A nanobody against ClpS from Cytophagia

The starting design is a 113-residue nanobody (VHH) that sits against a helical face of its target, the Clp protease adaptor ClpS from Cytophagia. All structures and outcomes here are computed rather than measured, with each effect judged by comparing predicted interfaces.

Target sequence: MRLSYKEQESVDVLEEVVEEDLCDLVVFNDDVNTFEHVINILMKVCKHSAEQAEQCTLLIHYKGKCTVKHGSFTELRPMCESILDAGITATVM

Starting design: QVQLVESGGGLVQPGRSLRLSCAASGYISSLSPMAWYRQAPGKQRELVASILSAGGTYYADSVKGRFTISRDNGKNTVYLQMNSLKPEDTAVYYCNVDPKEYWGQGTQVTVSS

A model of the two together, with the target as the first chain:
């Protein structure tokens, strides 16, 4: 069964976005931010529990980085922007 | 100002266990990590384990599965349970609060036959 070009493009884009947009939101260590600040931002932006935010913050500090959320680019981009606005180095990859 | 006092070190045979304690006096932010570091002769001080107040933990790979860090927030005390000790665990163990701020004087752990 073949859809029209417009219907096929809409369907293909939606399916490709869902199937191919699994990204990682990664936060990187710097020596500027306190543990308290990073923990609070992860809880506020990524909706981490306190224990999850602590676990990630320790990994960021000792291993240099941590993936703090998985999701689509569309979901992660505004979170990444909020983390960057808070002065914490982050990217979606 | 925080003062840290470690205890529980000693001489033990390989395969045995020790439990270290570190009591902190003074104010500690609930979001400051408490940690154990160690330094063997001729080596740089290295992280052993770290813990935050809600229970987030981090362990050095060399001690995972053998050492357990725990914290009593009500007493401002951190513990290190060291099981299955090996000669390479021989070091002075230091308690730390906040990586840049407060260190104890250290307690010697020696693992030898």
């Amino acid at each position: 069964m073949r859809l029209s070009y417009k219907e096929q493009e809409s369907v293909d884009v939606l399916e490709e976005v869902v199937e191919e947009d699994l990204c990682d939101l990664v936060v990187f260590n710097d020596d500027v931010n306190t543990f308290e600040h990073v923990i609070n931002i992860l809880m506020k932006v990524c909706k981490h529990s306190a224990e999850q935010a602590e676990q990630c913050t320790l990994l960021i500090h000792y291993k240099g980085k941590c993936t703090v959320k998985h999701g689509s680019f569309t979901e992660l981009r505004p979170m990444c922007e909020s983390i960057l606005d808070a002065g914490i180095t982050a990217t979606v990859m | 100002q925080v003062q840290l006092v470690e205890s529980g070190g000693g001489l033990v045979q390989p395969g045995r266990s020790l439990r270290l304690s570190c009591a902190a006096s003074g104010y500690i932010s609930s979001l400051s990590p408490m940690a154990w570091y160690r330094q063997a002769p001729g080596k740089q001080r290295e992280l052993v384990a770290s813990i935050l107040s809600a229970g987030g933990t981090y362990y050095a790979d060399s001690v995972k599965g053998r050492f357990t860090i725990s914290r009593d927030n009500g007493k401002n005390t951190v513990y290190l349970q060291m099981n299955s000790l090996k000669p390479e665990d021989t070091a002075v163990y230091y308690c730390n609060v906040d990586p840049k701020e407060y260190w104890g004087q250290g307690t010697q752990v020696t693992v030898s036959s």

Residues are numbered sequentially along each chain, not by an antibody scheme. The binder's CDR2 makes most of the contacts. Its backbone from S53 through G56 hydrogen-bonds to target E54, while L52 rests on target F35, E54 and L58, and A54 on target A50 and E54. Binder Y58 lies across target L58, L59, Y62 and K63. Target Y62 also meets binder S50 and framework L47. From CDR1, L31 touches target E36 and P33 touches target F35, as does P99 from CDR3.

The first trial makes the replacement T57S in CDR2, where the threonine only grazes target Q55 and L58. The variant is predicted to bind better. The backbone at S57 now hydrogen-bonds to target Q55, while binder P99 loses contact with target F35. Removing the threonine's methyl group may let the loop settle more comfortably against the helix. T57S is carried forward in the best design so far.

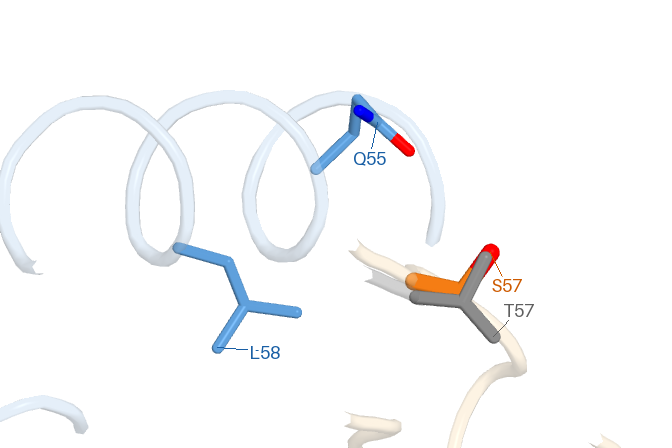
T57S beside target Q55 and L58, with the old side chain in gray, the new one in orange and target residues in blue. Here and below, any dashes link polar atoms that lie close in one sampled model; the description keeps to bonds found in a majority of the models.

Trial 2 tries L52Q on a CDR2 leucine that, in this design, leans on target E54 and L58. The calculation strongly disfavors it. No reliable pose emerges, so there are no new contacts to read. A polar amide is probably a poor substitute for a hydrocarbon side chain against target L58. Leucine stays.

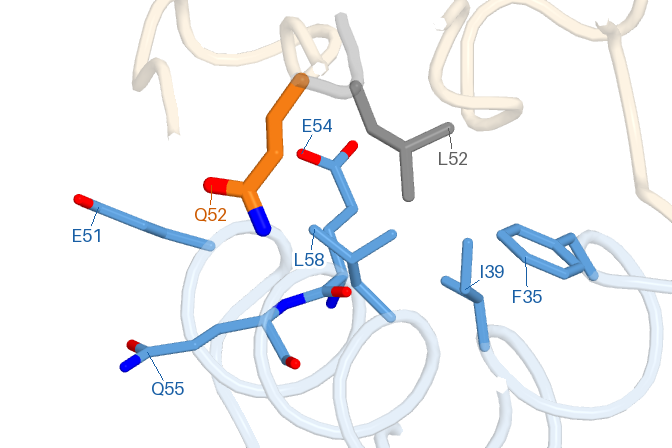
L52Q with target F35, I39, E51, E54, Q55 and L58.

In trial 3, Y58N replaces the binder tyrosine that spans target L58, L59, Y62 and K63. The result is a much poorer predicted binder, and the model cannot place it with confidence. Asparagine is short and polar, and likely leaves bare the largely nonpolar surface that the ring covers. The tyrosine is kept.

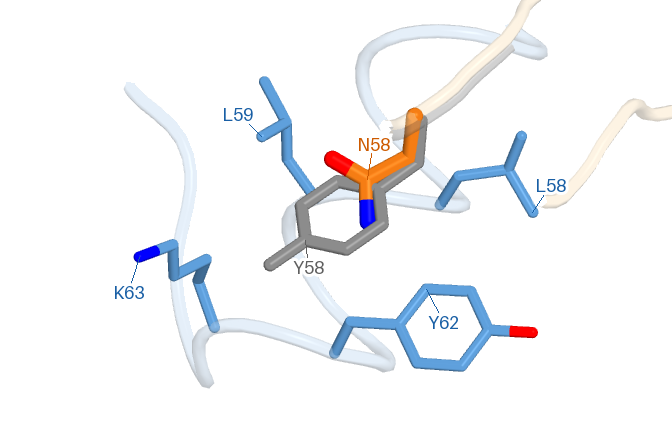
Y58N, with the variant laid onto the earlier design's pose, near target L58, L59, Y62 and K63.

Trial 4 moves to CDR1 with P33V, where the proline sits against target F35. Predicted binding is about the same. Valine meets the same phenylalanine, which suggests that a compact nonpolar side chain can do this job without proline's rigid ring. With no clear gain, the replacement is not adopted.

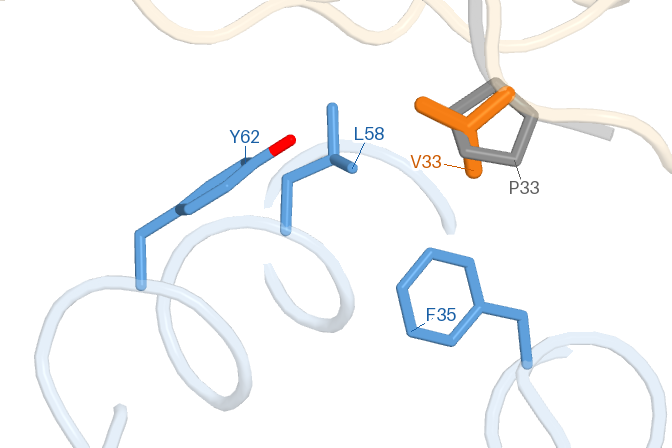
P33V with target F35, L58 and Y62.

Trial 5 makes L31Y, also in CDR1, at a leucine whose contact is target E36. This replacement is strongly favored by the calculation. The tyrosine keeps E36 and also reaches target I39, and binder S53 adds a hydrogen bond to target E54 beyond its backbone one. The larger ring plausibly covers more of the helix's nonpolar surface and may steady the neighboring CDR2. The best design so far now carries T57S and L31Y.

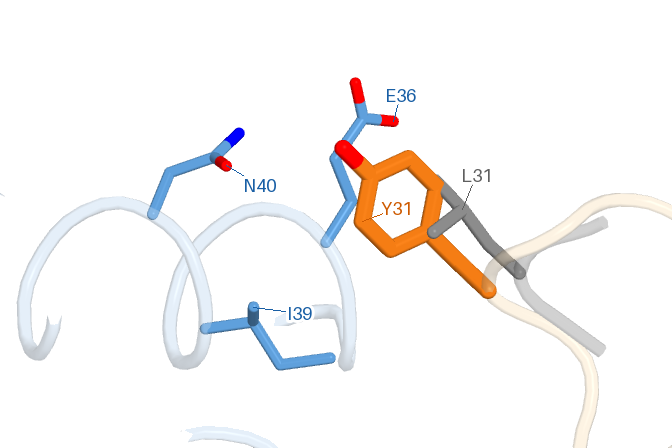
L31Y with target E36, I39 and N40.

Trial 6 introduces G56A at a CDR2 glycine whose backbone hydrogen-bonds to target E54. The variant is predicted to bind worse. That bond survives, the new methyl group touches target E54 and Q55, and binder Y31 gains a hydrogen bond to target N40, so the contacts alone do not explain the decline. The turn may need a backbone shape or a close approach that glycine allows most easily. Glycine is retained.

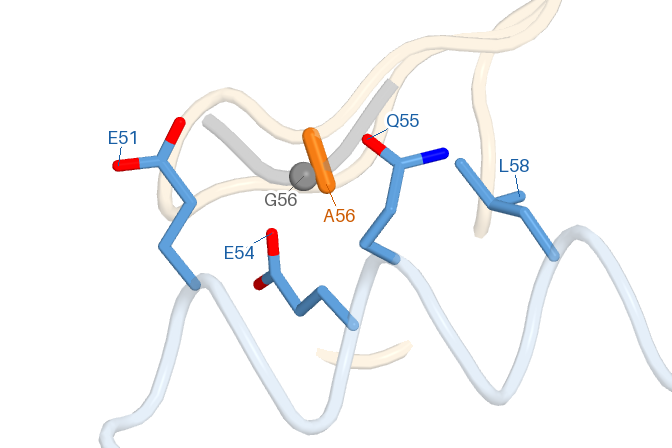
G56A with target E51, E54, Q55 and L58.

Trial 7, Y31R, exchanges the binder tyrosine lying on target E36 and I39 for arginine. Predicted binding is far worse. Arginine still reaches both residues and hydrogen-bonds to target N40, but the added bond from binder S53 to target E54 disappears. Although E36 is acidic, no salt bridge forms. A flexible, charged chain probably covers this patch less well than a flat ring, and Y31 stays.

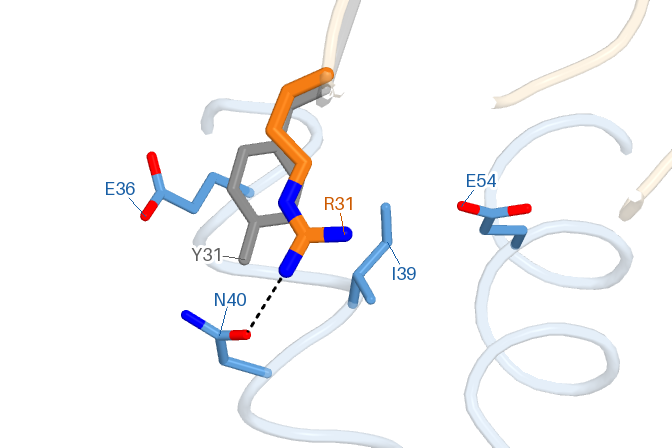
Y31R with target E36, I39, N40 and E54.

In trial 8 the replacement is S50D, at a CDR2 serine that both touches target Y62 and hydrogen-bonds to it. The calculation disfavors this by a wide margin and yields no dependable pose. Aspartate can accept a hydrogen bond, but burying its charge near target L58 and Y62 would cost it contact with water. The small neutral serine likely avoids that penalty, and it is kept.

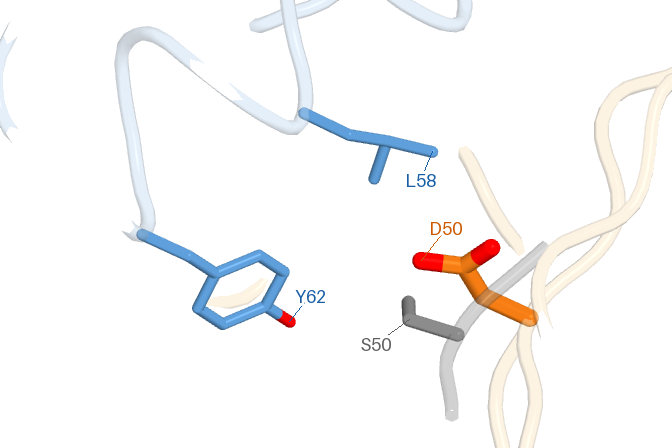
S50D with target L58 and Y62.

Trial 9 tests L52P. In the best design so far, this binder leucine nestles among target F35, E54 and L58. The proline variant is a far poorer predicted binder, with no trustworthy placement. Proline is nonpolar, but it has less reach and restricts the backbone, so it may both leave a gap and distort the loop that holds target E54. It is discarded.

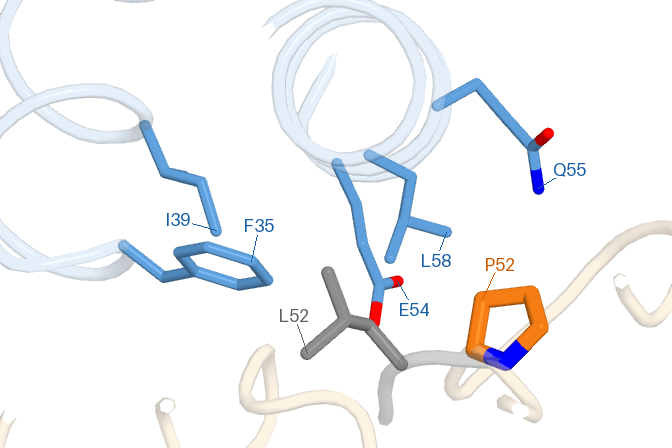
L52P with target F35, I39, E54, Q55 and L58.

Trial 10 puts lysine in place of the same leucine, L52K, again facing target F35, E54 and L58. It is predicted to bind much worse, and the pose is uncertain. Pairing with target E54 might seem possible, but the charge would probably be caught between nonpolar side chains, next to a glutamate already engaged by the binder's backbone. The design keeps L52.

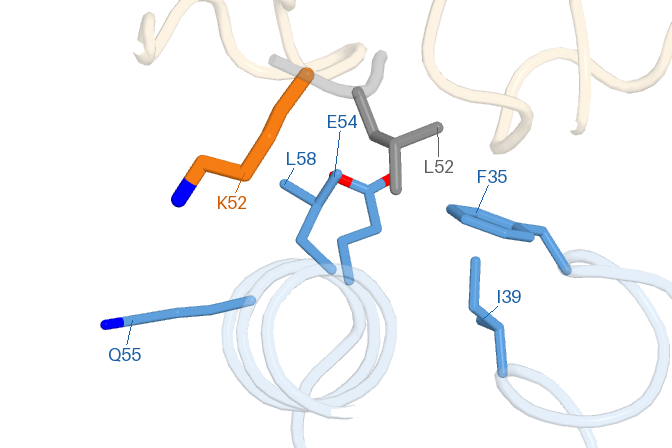
L52K with target F35, I39, E54, Q55 and L58.

Trial 11 tries L52N at that same meeting point with target F35, E54 and L58. This is heavily disfavored by the calculation, which settles on no convincing complex. Asparagine resembles leucine in shape but is polar. Taken with glutamine, proline and lysine, it suggests that the site needs both nonpolar character and leucine's reach, so the leucine remains.

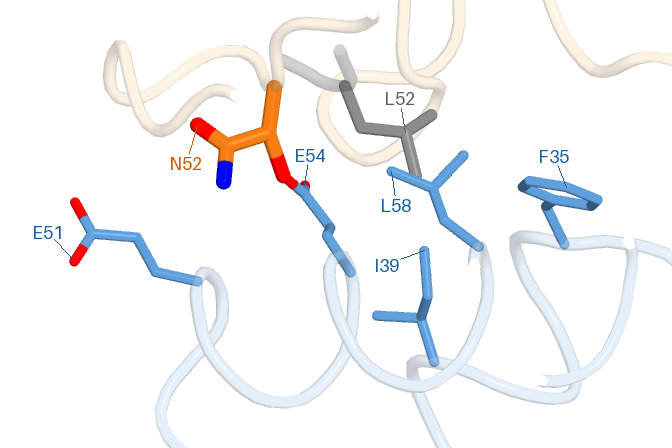
L52N with target F35, I39, E51, E54 and L58.

Trial 12 makes Y58M, replacing the binder ring that covers target L58, L59, Y62 and K63. The outcome is a much poorer predicted binder. Methionine only brushes target Q55 and L58 and leaves the rest of the patch. Elsewhere, binder P33 picks up target L58, while binder A54 no longer rests against target E54. Being nonpolar appears insufficient here without the breadth of a ring, and the replacement is dropped.

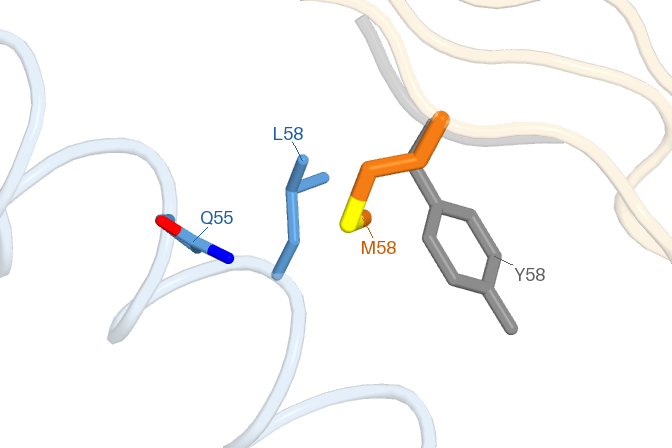
Y58M, with the old binder laid onto the new pose, near target Q55 and L58.

Trial 13 is G56E, at the binder glycine whose backbone bonds to target E54. The variant is predicted to bind far worse and cannot be docked with any certainty. Glutamate would bring a negative charge close to target E51 and E54, likely adding repulsion to whatever strain a side chain causes in this turn. G56 is kept.

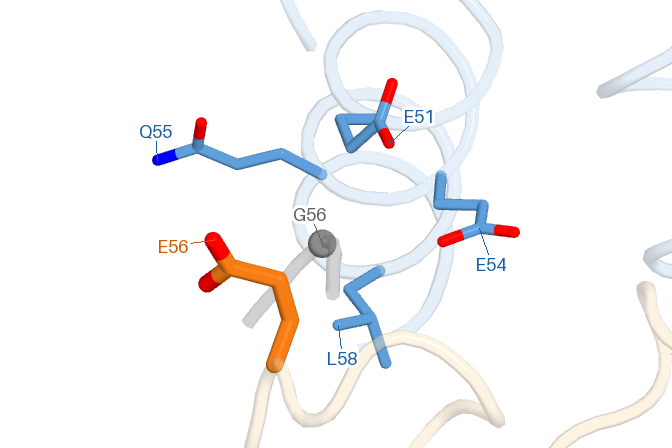
G56E with target E51, E54, Q55 and L58.

In trial 14, S57L replaces a binder serine that now has only glancing contact with target Q55 and L58. The calculation disfavors the change. The backbone of L57 hydrogen-bonds to target Q55, and binder Y31 bonds to target N40, so these contacts do not account for the result. The Q55 bond also appeared with T57S and is evidently no guarantee of improvement. Since serine outperforms both threonine and leucine, small size may be what matters, and S57 stays.

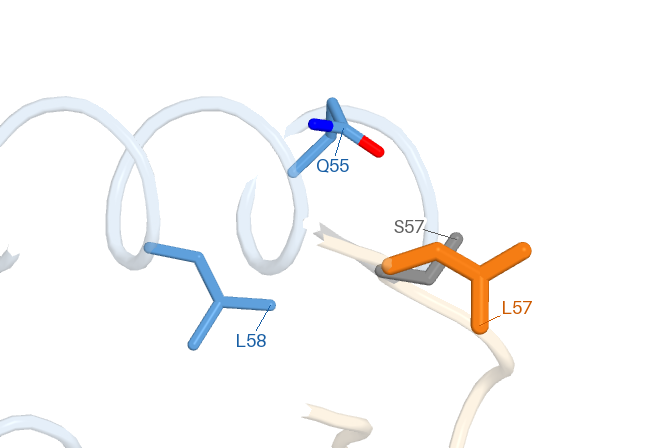
S57L with target Q55 and L58.

Trial 15 makes Y31K at the CDR1 tyrosine resting on target E36 and I39. Predicted binding falls sharply. Lysine keeps E36 but misses I39, and binder L52 loses its contact with target F35. As with arginine, a positive charge near the glutamate does not seem to make up for losing the ring. Tyrosine is retained.

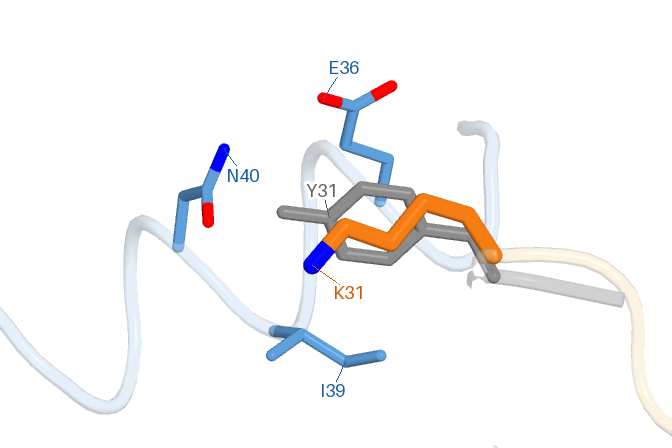
Y31K with target E36, I39 and N40.

Trial 16 tries Y58K on the binder tyrosine stretched over target L58, L59, Y62 and K63. The variant is a far poorer predicted binder, for which no credible pose is found. Lysine lacks the broad face that asparagine and methionine also lack, and its charge may be repelled by target K63. It is not taken forward.

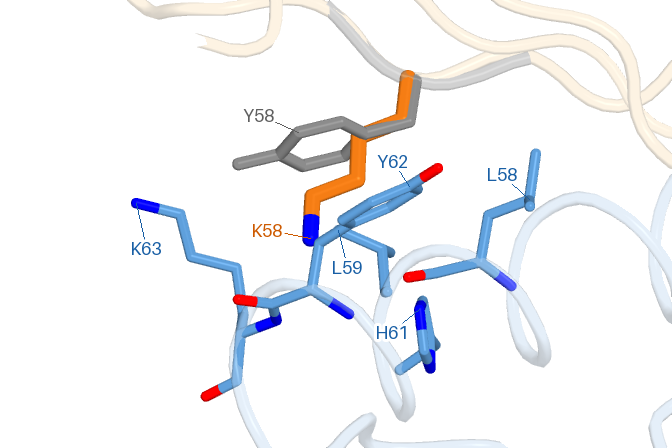
Y58K, with the variant laid onto the earlier design's pose, near target L58, L59, H61, Y62 and K63.

Trial 17 introduces P33Y where the binder proline meets target F35. It is strongly disfavored by the calculation, and its placement is unreliable. Because valine is tolerated at this position, the likely problem is bulk rather than the loss of proline. A tyrosine may simply not fit beside target F35, L58 and Y62. Proline remains.

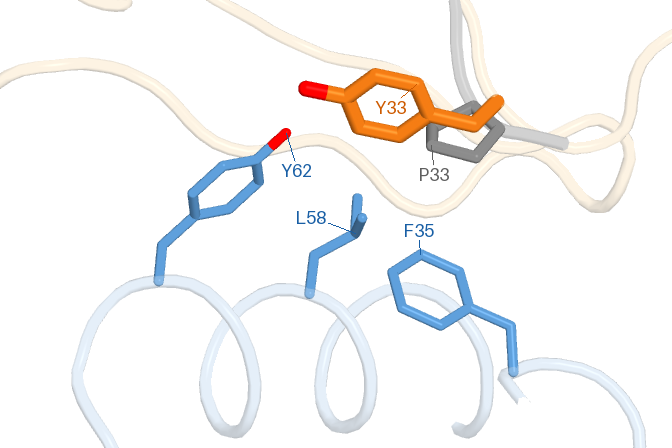
P33Y, with the variant laid onto the earlier design's pose, near target F35, L58 and Y62.

Trial 18 makes S30I in CDR1, at a serine that scarcely reaches target E54. The calculation shows essentially no preference. Isoleucine has the same marginal contact, suggesting that this position lies too far out for extra nonpolar surface to be useful. The serine is left in place.

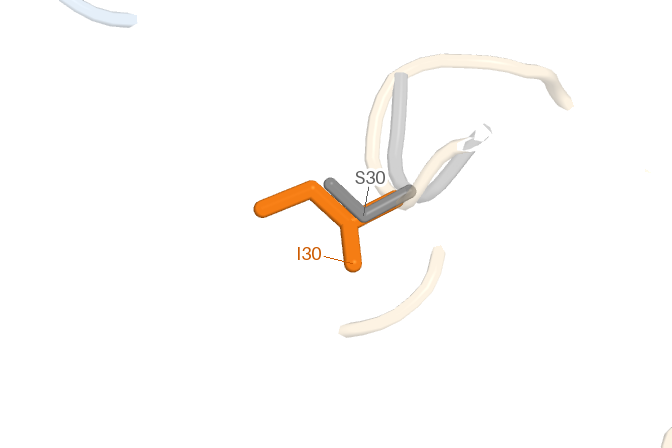
S30I, with no target residue close enough to be drawn.

Trial 19 tests G56R at the CDR2 glycine that hydrogen-bonds through its backbone to target E54. The variant is predicted to bind much worse. Arginine lies against target E51 and forms a salt bridge with it, but the whole pose shifts. Binder Y31 leaves target E36 and I39 for M43 and A50, binder S29 moves onto target E36, and binder P33 loses target F35. The salt bridge seems to come at the expense of the original fit. With alanine and glutamate also disfavored, the turn probably accommodates side chains poorly whatever their charge, and glycine stays.

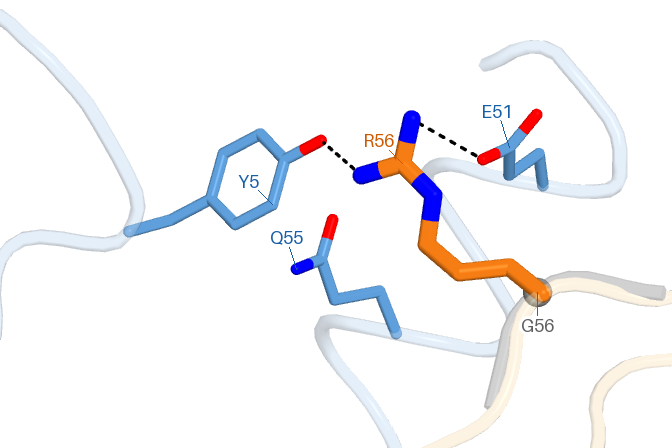
G56R, with the old binder laid onto the new pose, near target Y5, E51 and Q55.

The best design overall carries T57S and L31Y. It is predicted to bind far better than the starting design, and its interface is modelled with confidence.

Final design: QVQLVESGGGLVQPGRSLRLSCAASGYISSYSPMAWYRQAPGKQRELVASILSAGGSYYADSVKGRFTISRDNGKNTVYLQMNSLKPEDTAVYYCNVDPKEYWGQGTQVTVSS

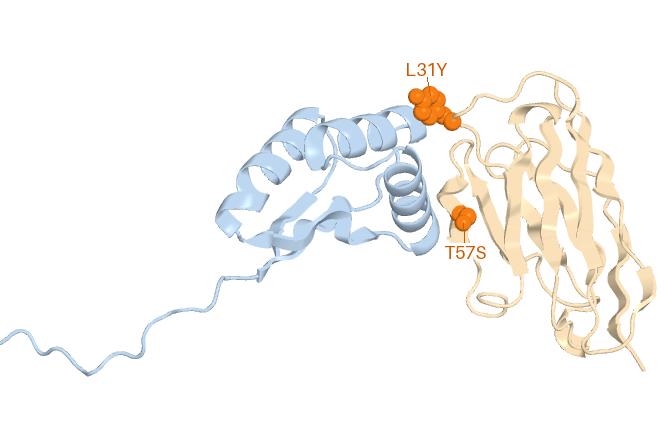
The whole final complex, with the target in pale blue, the binder in pale orange and the side chains that differ from the start as orange spheres.

On this target, the predictions favor a binder that covers the nonpolar parts of the helical face while cradling target E54 with the CDR2 backbone from S53 through G56. They favor leucine at binder position 52, against target F35, E54 and L58, and tyrosine at binder position 58, across target L58, L59, Y62 and K63. Tyrosine at binder position 31, on target E36 and I39, gives the largest predicted gain. Around these, the binder's side chains do best when small: a neutral serine at 50 to hydrogen-bond with target Y62, glycine at 56, serine at 57, and a compact nonpolar residue such as proline or valine at 33 against target F35. Binder position 30 appears to matter little.

The predictions argue against polar residues or proline at binder position 52, giving up the ring at 31 or 58, adding bulk at 33 or 57, and adding a side chain at 56. Every charged replacement tried, at 31, 50, 52, 56 and 58, is strongly disfavored, including positive ones near the target's glutamates. Extra hydrogen bonds to target N40 and a salt bridge to target E51 appear only in poorer predicted binders, so neither is worth pursuing at the cost of a close fit.